Client: My target is a DUF1330 domain-containing protein from Bacteroidota: MDDYIINVGKIEEWQMIKDIPSLDELFQRAKRVLVGGGTVALVREQRDGTSYRFEEFTNLDDFETYKRNVYKYLVE

My starting nanobody is: QVQLVESGGGSVQAGGSLRLSCAASGVTSSIEFMGWFRQAPGKQREFVAAIRIAYGRTYYADSVKGRFTITRDNAKNTMYLQMDSLKPEDTAVYYCNALVPIDDDISEIYWGQGTQVTVSS

The two are predicted to dock like this:
Amino acid sequence: MDDYIINVGKIEEWQMIKDIPSLDELFQRAKRVLVGGGTVALVREQRDGTSYRFEEFTNLDDFETYKRNVYKYLVE
Amino acid sequence: QVQLVESGGGSVQAGGSLRLSCAASGVTSSIEFMGWFRQAPGKQREFVAAIRIAYGRTYYADSVKGRFTITRDNAKNTMYLQMDSLKPEDTAVYYCNALVPIDDDISEIYWGQGTQVTVSS
């Protein structure tokens, strides 16, 4: 079973340019993976092209807390 | 505490140019992005331009591509927005912002107080 991978560098990019539709689409897909019993993992991509995995979610409550933190600076 | 101070705003005629500056202070960790947003009266704040500091990659809203250029001066910890071919539609308060990762999964976004740009036809 493959994990659903979220690149937090991309999340930060979308936060900065206020690309809310892309954020909404990603979080909706991730939620569907969790509801289906899968795992959602966070990674950072380093300068040398390698990825560092630092967080995993297997339940909606923890993931919703992460989502809330991502969206909190997207309102005025 | 990270503080951002904008300068360079003012009034110009359509077709003119302005250069905005954003000086960052109180930075104890790496800034991942710096950027510019603007807000006209009665409108929502909208994205203008951003730069990813480590790689120098730039991002622009479609409405400003080819007219605005974002640059950085790492020696002065300062970001610039060169605004050319200005239109009355560019009239707004311009805000500098910065995204600073404080944990692997948590980033803080800091905002300046804004500088007014007015473009007369």
């Amino acid at each position: 079973m493959d994990d659903y991978i979220i690149n937090v560098g991309k999340i930060e990019e979308w936060q900065m340019i206020k690309d809310i539709p892309s954020l909404d689409e990603l979080f909706q897909r991730a939620k569907r993976v969790l509801v289906g019993g899968g795992t959602v993992a966070l990674v950072r991509e380093q300068r040398d092209g390698t990825s560092y995995r630092f967080e995993e979610f297997t339940n909606l409550d923890d993931f919703e807390t992460y989502k809330r933190n991502v969206y909190k600076y997207l309102v005025e | 505490q990270v503080q951002l101070v904008e300068s360079g705003g003012g009034s110009v005629q359509a077709g003119g140019s302005l250069r905005l500056s954003c000086a960052a202070s109180g930075v104890t960790s790496s800034i991942e992005f710096m950027g510019w947003f603007r807000q006209a009266p009665g409108k929502q704040r909208e994205f203008v331009a951003a730069i990813r500091i480590a790689y120098g990659r730039t991002y622009y809203a479609d409405s400003v591509k080819g007219r605005f250029t974002i640059t950085r001066d790492n020696a002065k910890n300062t970001m610039y927005l060169q605004m050319d071919s200005l239109k009355p539609e560019d009239t707004a308060v311009y805000y500098c912002n910065a995204l600073v990762p404080i944990d692997d999964d948590i980033s803080e976004i800091y905002w300046g107080q804004g500088t007014q740009v007015t473009v007369s036809s």

How does it sit?

Consultant: Every structure and binding effect here is computed rather than measured. Numbering each chain sequentially, nanobody Phe33, Tyr59, Asn97 and Leu99 cover the target helix bearing Glu12, Glu13, Met16 and Ile17. The CDR3 loop also reaches target Arg44, Phe54, Tyr66 and Tyr73.

Client: What about Phe33→Tyr in CDR1 and Asn97→Met in CDR3? Both original residues touch target Met16, and Phe33 also meets Glu12 and Glu13.

Consultant: A large predicted loss. No reliable binding arrangement emerges, so contacts cannot explain it.

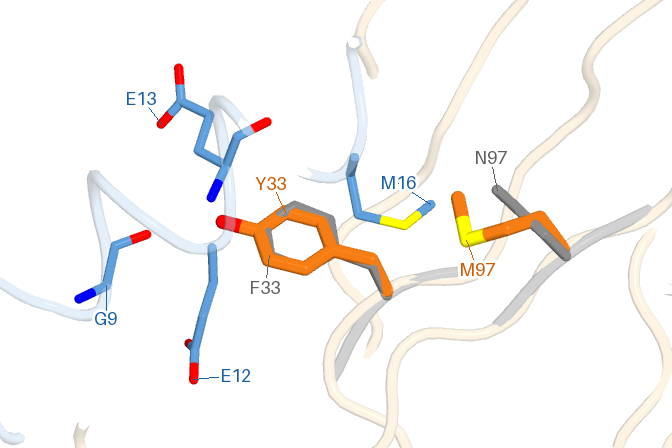
Phe33→Tyr and Asn97→Met overlaid on the earlier pose, with old side chains gray, new ones orange, and target Glu12, Glu13 and Met16 blue. Here and below, any dashes link polar atoms that lie close in one sampled model; the text counts only contacts that most of the models share.

Client: And Asp104→Asn, Asp105→Trp and Ile109→Phe in CDR3? The aspartates contact target Arg44, Phe54 and Tyr66; the isoleucine meets Tyr73.

Consultant: They are predicted to be tolerated, without displacing the starting design. Asn104 preserves its contacts, Trp105 leaves target Phe54, and Phe109 adds Gln15 and Met16, perhaps balancing out.

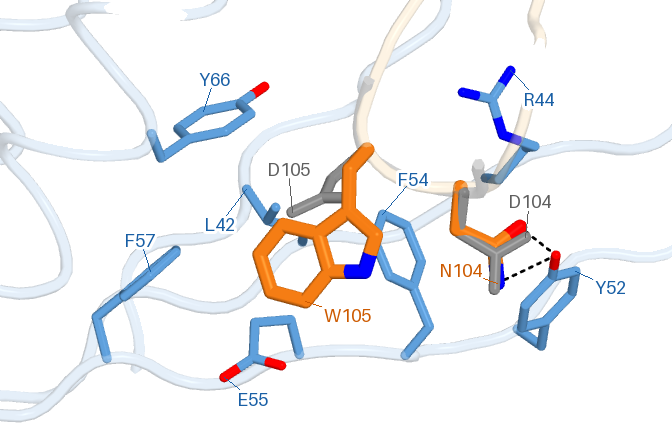
Asp104→Asn and Asp105→Trp beside target Arg44, Phe54 and Tyr66.

Client: Leu99→Trp with Ile109→Tyr? Leu99 rests on target Glu12 and Met16, Ile109 on Tyr73.

Consultant: The pair is predicted to be very damaging, leaving no dependable pose. Tryptophan may crowd the helix.

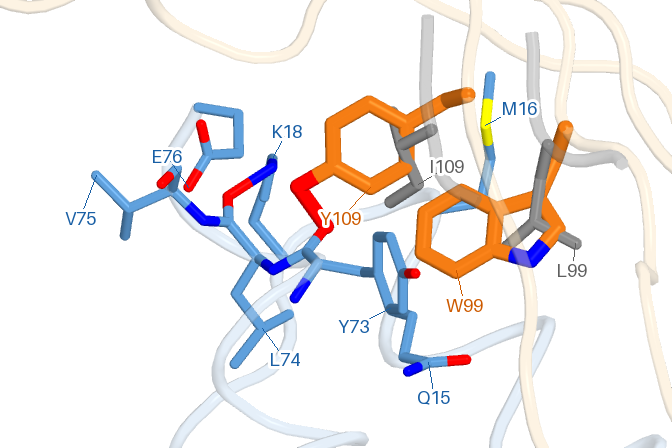
Leu99→Trp and Ile109→Tyr near target Met16 and Tyr73.

Client: Phe33→Tyr against the helix, plus Asp105→Trp and Ile106→Phe? Asp105 lies near target Glu55, and Ile106 grazes Asn69.

Consultant: A predicted gain, making this the parent sequence for subsequent changes. Trp105 hydrogen-bonds to target Glu55 while covering Phe54 and Tyr66; Phe106 meets target Tyr66, Asn69 and Tyr73. Less charge repulsion and fuller aromatic packing probably contribute.

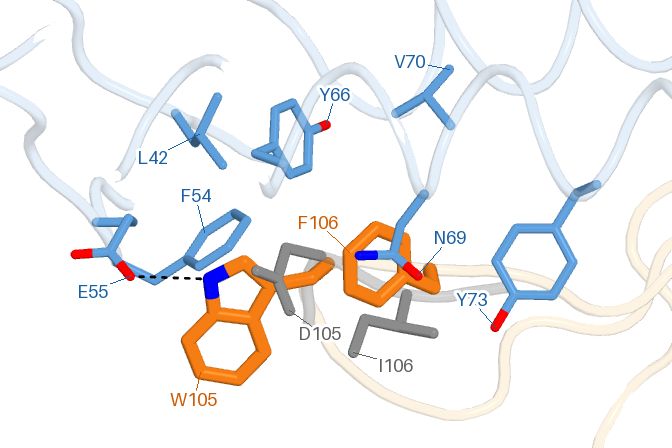
Asp105→Trp and Ile106→Phe among target Phe54, Glu55, Tyr66 and Tyr73.

Client: How about Phe106→Tyr and Ile109→Asp? Both positions touch target Tyr73, the latter only faintly.

Consultant: The predicted loss is large. Asp109 forms a salt bridge with target Lys18, but Tyr106 loses Tyr73. Partly burying polar groups may cost more than the bridge returns.

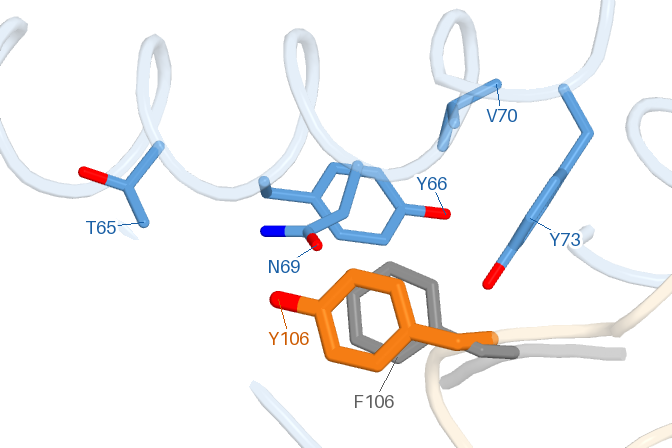
Phe106→Tyr beside target Tyr66, Asn69 and Tyr73.

Client: Glu32→Leu in CDR1, with Asn97→His? Glu32 skims target Glu12, and Asn97 touches Met16.

Consultant: This is predicted to be damaging. Leu32 contacts target Glu12 and His97 hydrogen-bonds to Met16's backbone, but nanobody Asp103 loses its backbone bond to target Arg44, possibly reflecting a shifted loop.

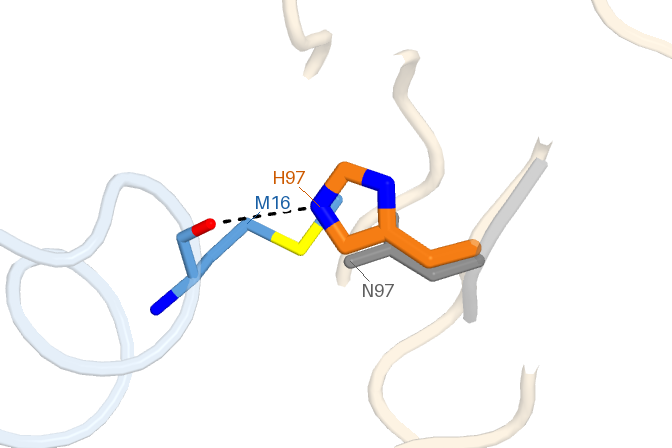
Asn97→His beside target Met16.

Client: Tyr33→Ile with Arg57→Ser? Tyr33 covers target Glu12, Glu13 and Met16; CDR2's Arg57 sits near the similarly charged target Lys10.

Consultant: A large predicted loss. Ser57 removes that repulsion, but Ile33 misses target Glu13, suggesting that a branched side chain cannot replace the broad ring.

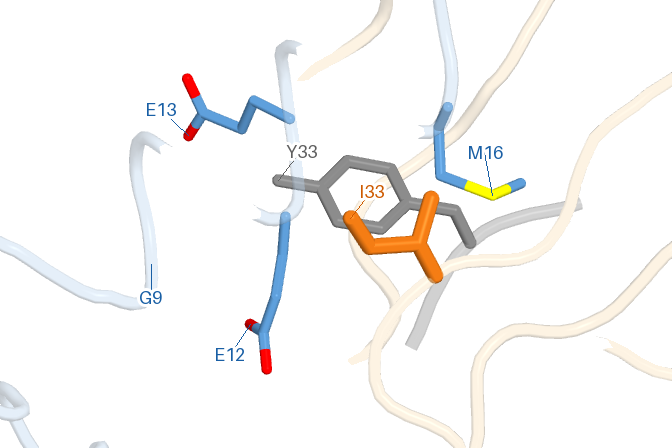
Tyr33→Ile against target Glu12, Glu13 and Met16.

Client: Tyr33→Met at that helix, with Pro101→Ala and Asp104→Glu? Pro101 brushes target Glu12 and Arg44; Asp104 hydrogen-bonds to Arg44 and Tyr52.

Consultant: Together they give a predicted loss. Met33 retains the helix contacts, Ala101 has no steady partner, and Glu104 loses both bonds, perhaps because it is too long.

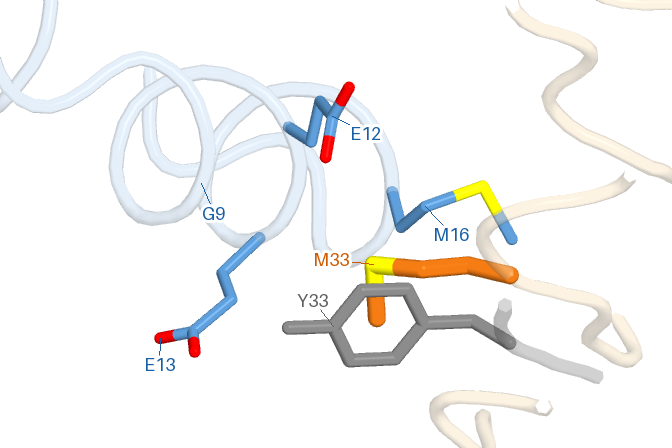
Tyr33→Met against target Glu12, Glu13 and Met16.

Client: What of Tyr59→Asn and Asn97→Leu? CDR2's Tyr59 lies on target Glu13 and Ile17, Asn97 on Met16.

Consultant: They are predicted to be severely damaging, with no trustworthy placement. Asparagine may be too small to cover tyrosine's patch.

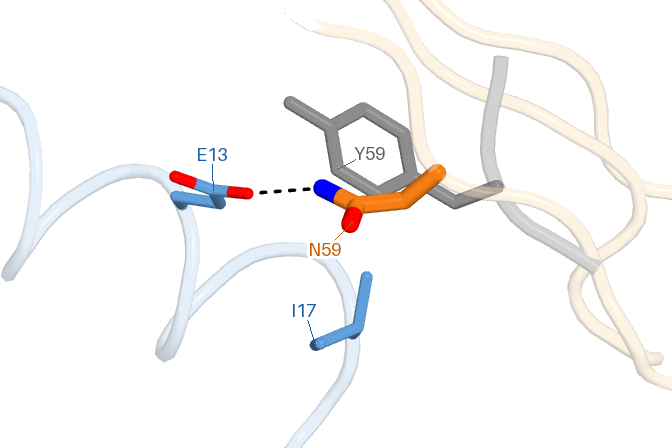
Tyr59→Asn near target Glu13 and Ile17.

Client: Tyr33→Leu, Trp105→Asp and Phe106→Tyr? These rings cover the target's Met16 helix and its Phe54 and Tyr66 patch.

Consultant: The mutant shows a large predicted loss and no settled pose, plausibly because both patches lose aromatic packing.

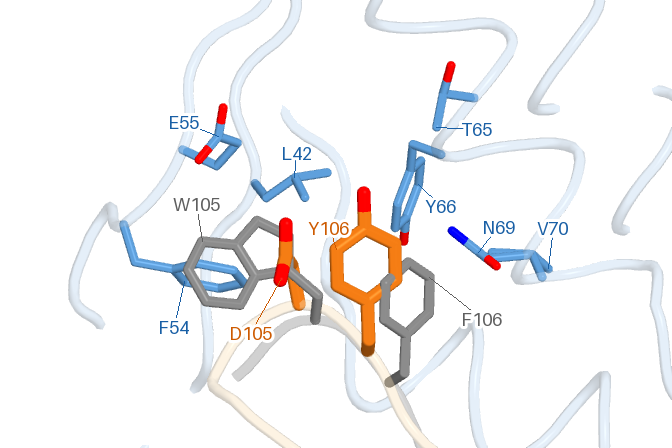
Trp105→Asp and Phe106→Tyr near target Phe54, Glu55 and Tyr66.

Client: Leu99→Arg with Ser107→Thr? Leu99 touches target Glu12 and Met16, while Ser107 hydrogen-bonds to Glu12.

Consultant: A large predicted loss, with uncertain placement. Arginine's charge may suit the hydrophobic methionine poorly, or threonine may crowd its site.

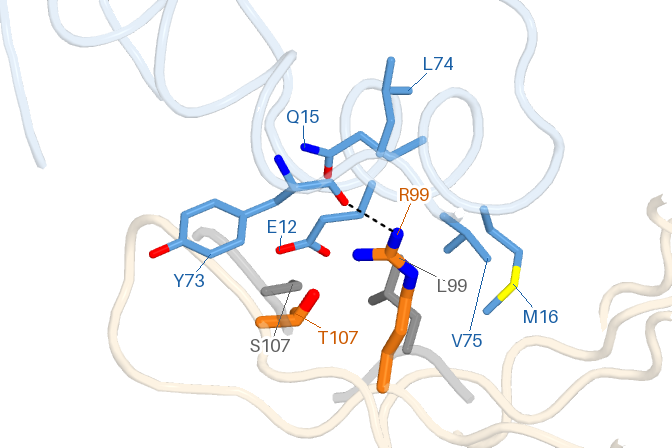
Leu99→Arg and Ser107→Thr near target Glu12, Gln15 and Met16.

Client: Glu32→Lys with Asp104→Asn? Glu32 hardly reaches target Glu12; Asp104 contacts Arg44, Tyr52 and Phe54.

Consultant: The predicted gain is large, and this becomes the parent sequence. Lys32 forms a salt bridge with target Glu12, despite nearby Arg44, and Asn104 preserves the aspartate's contacts. Charge matching is the likeliest reason, though neither change is isolated.

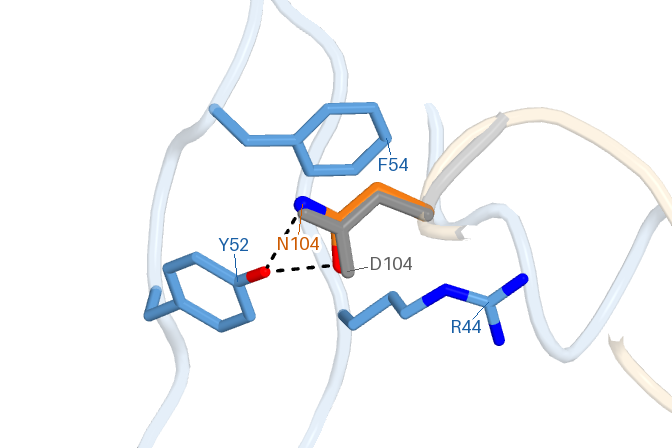
Asp104→Asn beside target Arg44, Tyr52 and Phe54.

Client: What about Tyr33→Asp and Asn97→Tyr, both at positions touching target Met16?

Consultant: That is predicted to be very damaging, and no convincing complex forms. Target Glu12 and Glu13 may repel the aspartate, and tyrosine may be too bulky.

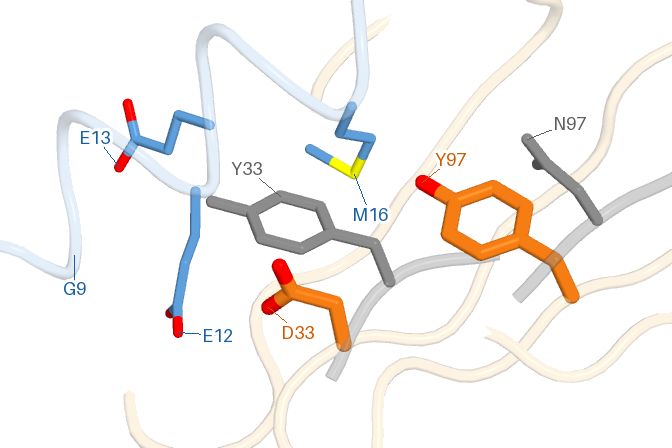
Tyr33→Asp and Asn97→Tyr near target Glu12, Glu13 and Met16.

Client: Tyr59→Arg and Asn104→Thr? Tyr59 covers target Glu13 and Ile17; Asn104 bonds to Arg44 and Tyr52.

Consultant: A large predicted loss, without a reliable pose. Losing the ring or adding a branch in the loop could spoil the fit.

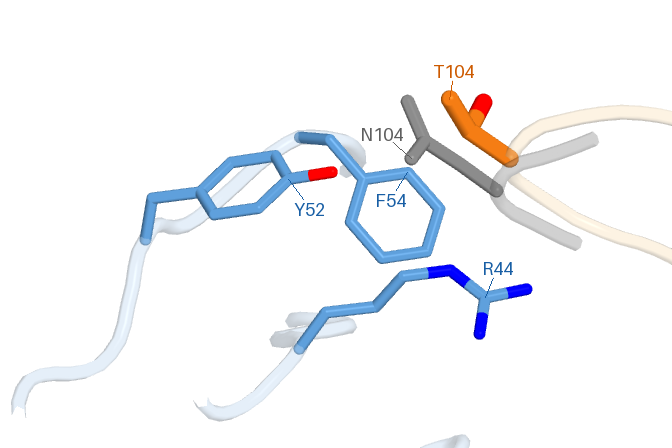
Asn104→Thr near target Arg44, Tyr52 and Phe54.

Client: Tyr59→Pro, Leu99→Met and Phe106→Tyr? The first two positions meet the Met16 helix, the third target Tyr66 and Asn69.

Consultant: The combination is predicted to be highly damaging. Met99 adds target Gln15 and Tyr106 reaches Tyr73, but Pro59 abandons Glu13 and Ile17, which may outweigh both.

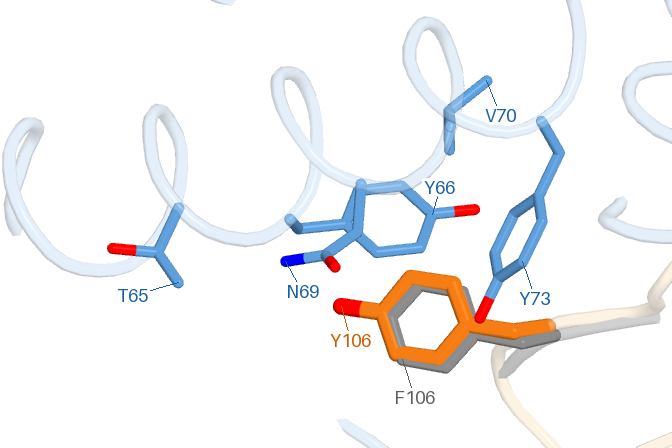
Phe106→Tyr beside target Tyr66, Asn69 and Tyr73.

Client: And Tyr33→Phe with Ser107→Asn, where both current residues contact target Glu12?

Consultant: The predicted loss is large. Phe33 keeps its partners, but Asn107 bonds to target Gln15 instead. The Lys32 salt bridge and the backbone bonds to target Arg44 disappear, suggesting a displaced interface.

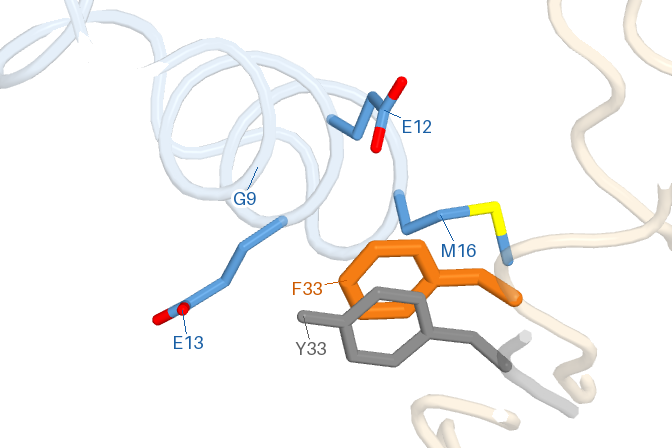
Tyr33→Phe against target Glu12, Glu13 and Met16.

Client: Asn104→Asp, Trp105→Asp and Phe106→Leu? This stretch spans target Arg44, Phe54, Glu55 and Tyr66.

Consultant: They bring a large predicted loss. Much packing persists, but hydrogen bonds to target Tyr52 and Glu55 vanish, and Asp105 probably repels that glutamate.

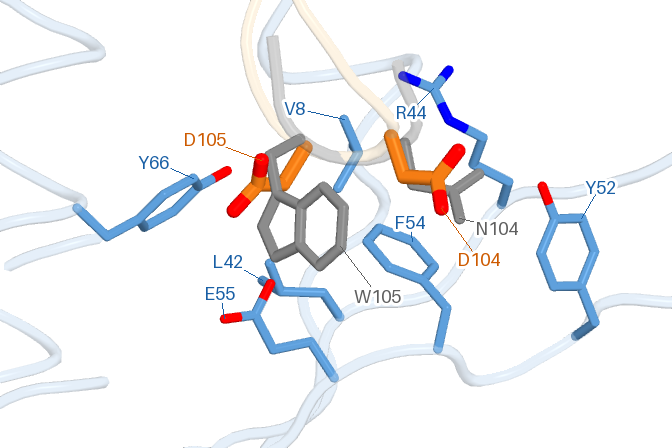
Trp105→Asp and Asn104→Asp beside target Arg44, Phe54 and Glu55.

Client: Asn97→Pro with Ile109→Phe? Asn97 rests on target Met16, while Ile109 grazes Tyr73.

Consultant: This is predicted to be advantageous and becomes the parent sequence. Pro97 only brushes target Met16, but Phe109 covers Gln15 and Met16, and nanobody framework Phe37 joins in. The methionine plausibly gains a better hydrophobic enclosure.

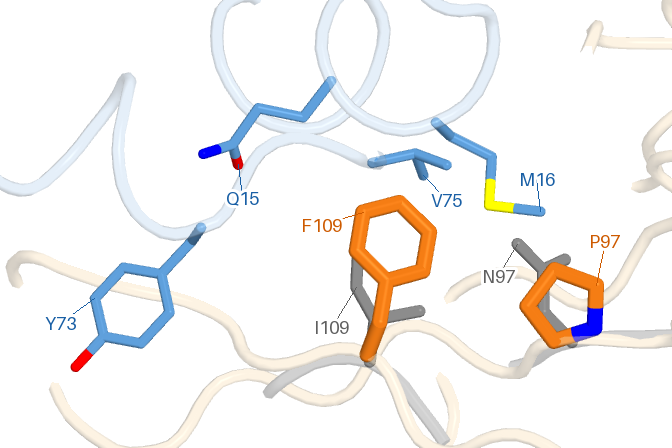
Ile109→Phe and Asn97→Pro beside target Gln15 and Met16.

Client: Pro101→Trp and Ser107→Lys? Pro101 skims target Glu12 and Arg44; Ser107 bonds to Glu12.

Consultant: A large predicted loss, with no credible pose. There may be too little room for these larger side chains.

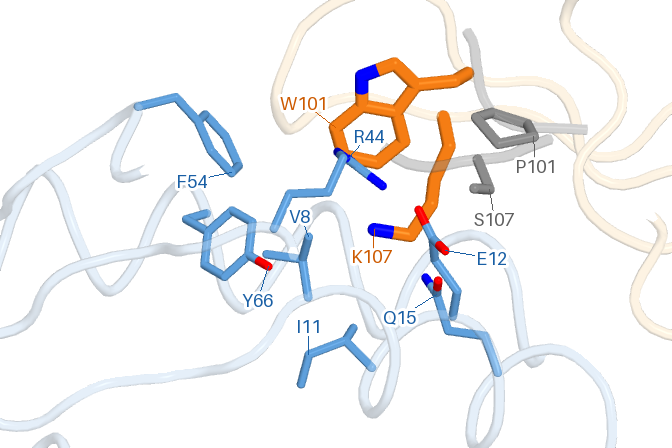
Ser107→Lys and Pro101→Trp near target Glu12, Arg44 and Phe54.

Client: Which design comes out best?

Consultant: The one carrying Glu32→Lys, Phe33→Tyr, Asn97→Pro, Asp104→Asn, Asp105→Trp, Ile106→Phe and Ile109→Phe, a large predicted gain over the start with a confidently modelled interface: QVQLVESGGGSVQAGGSLRLSCAASGVTSSIKYMGWFRQAPGKQREFVAAIRIAYGRTYYADSVKGRFTITRDNAKNTMYLQMDSLKPEDTAVYYCPALVPIDNWFSEFYWGQGTQVTVSS

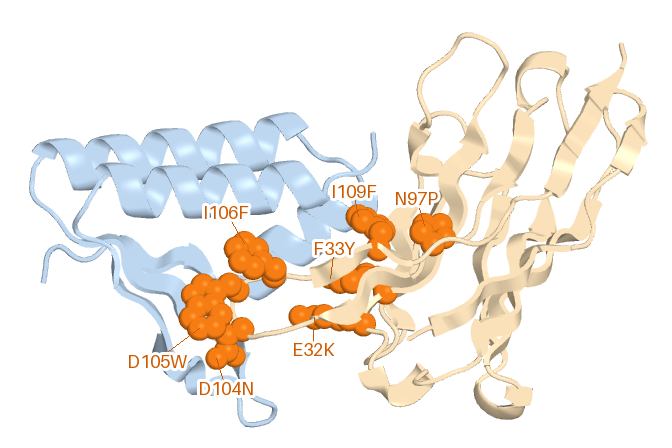
The final complex, target pale blue and nanobody pale orange, with side chains that differ from the start as orange spheres.

Client: So what does this target want from a binder?

Consultant: Because changes come in groups, individual preferences are inferences. Against the target's Glu12-to-Ile17 helix, the predictions favor a positive charge at nanobody position 32, tyrosines at 33 and 59, leucine at 99, a small hydrogen-bonding serine at 107, and proline at 97 paired with phenylalanine at 109. Across target Arg44, Tyr52, Phe54 and Tyr66, they favor asparagine at 104 with its hydrogen bonds intact, followed by aromatic Trp105 and Phe106. They argue against acidic side chains facing target Glu12, Glu13 or Glu55, extra bulk at nanobody positions 97, 99 and 107, and removing the rings at 33, 59 or 105.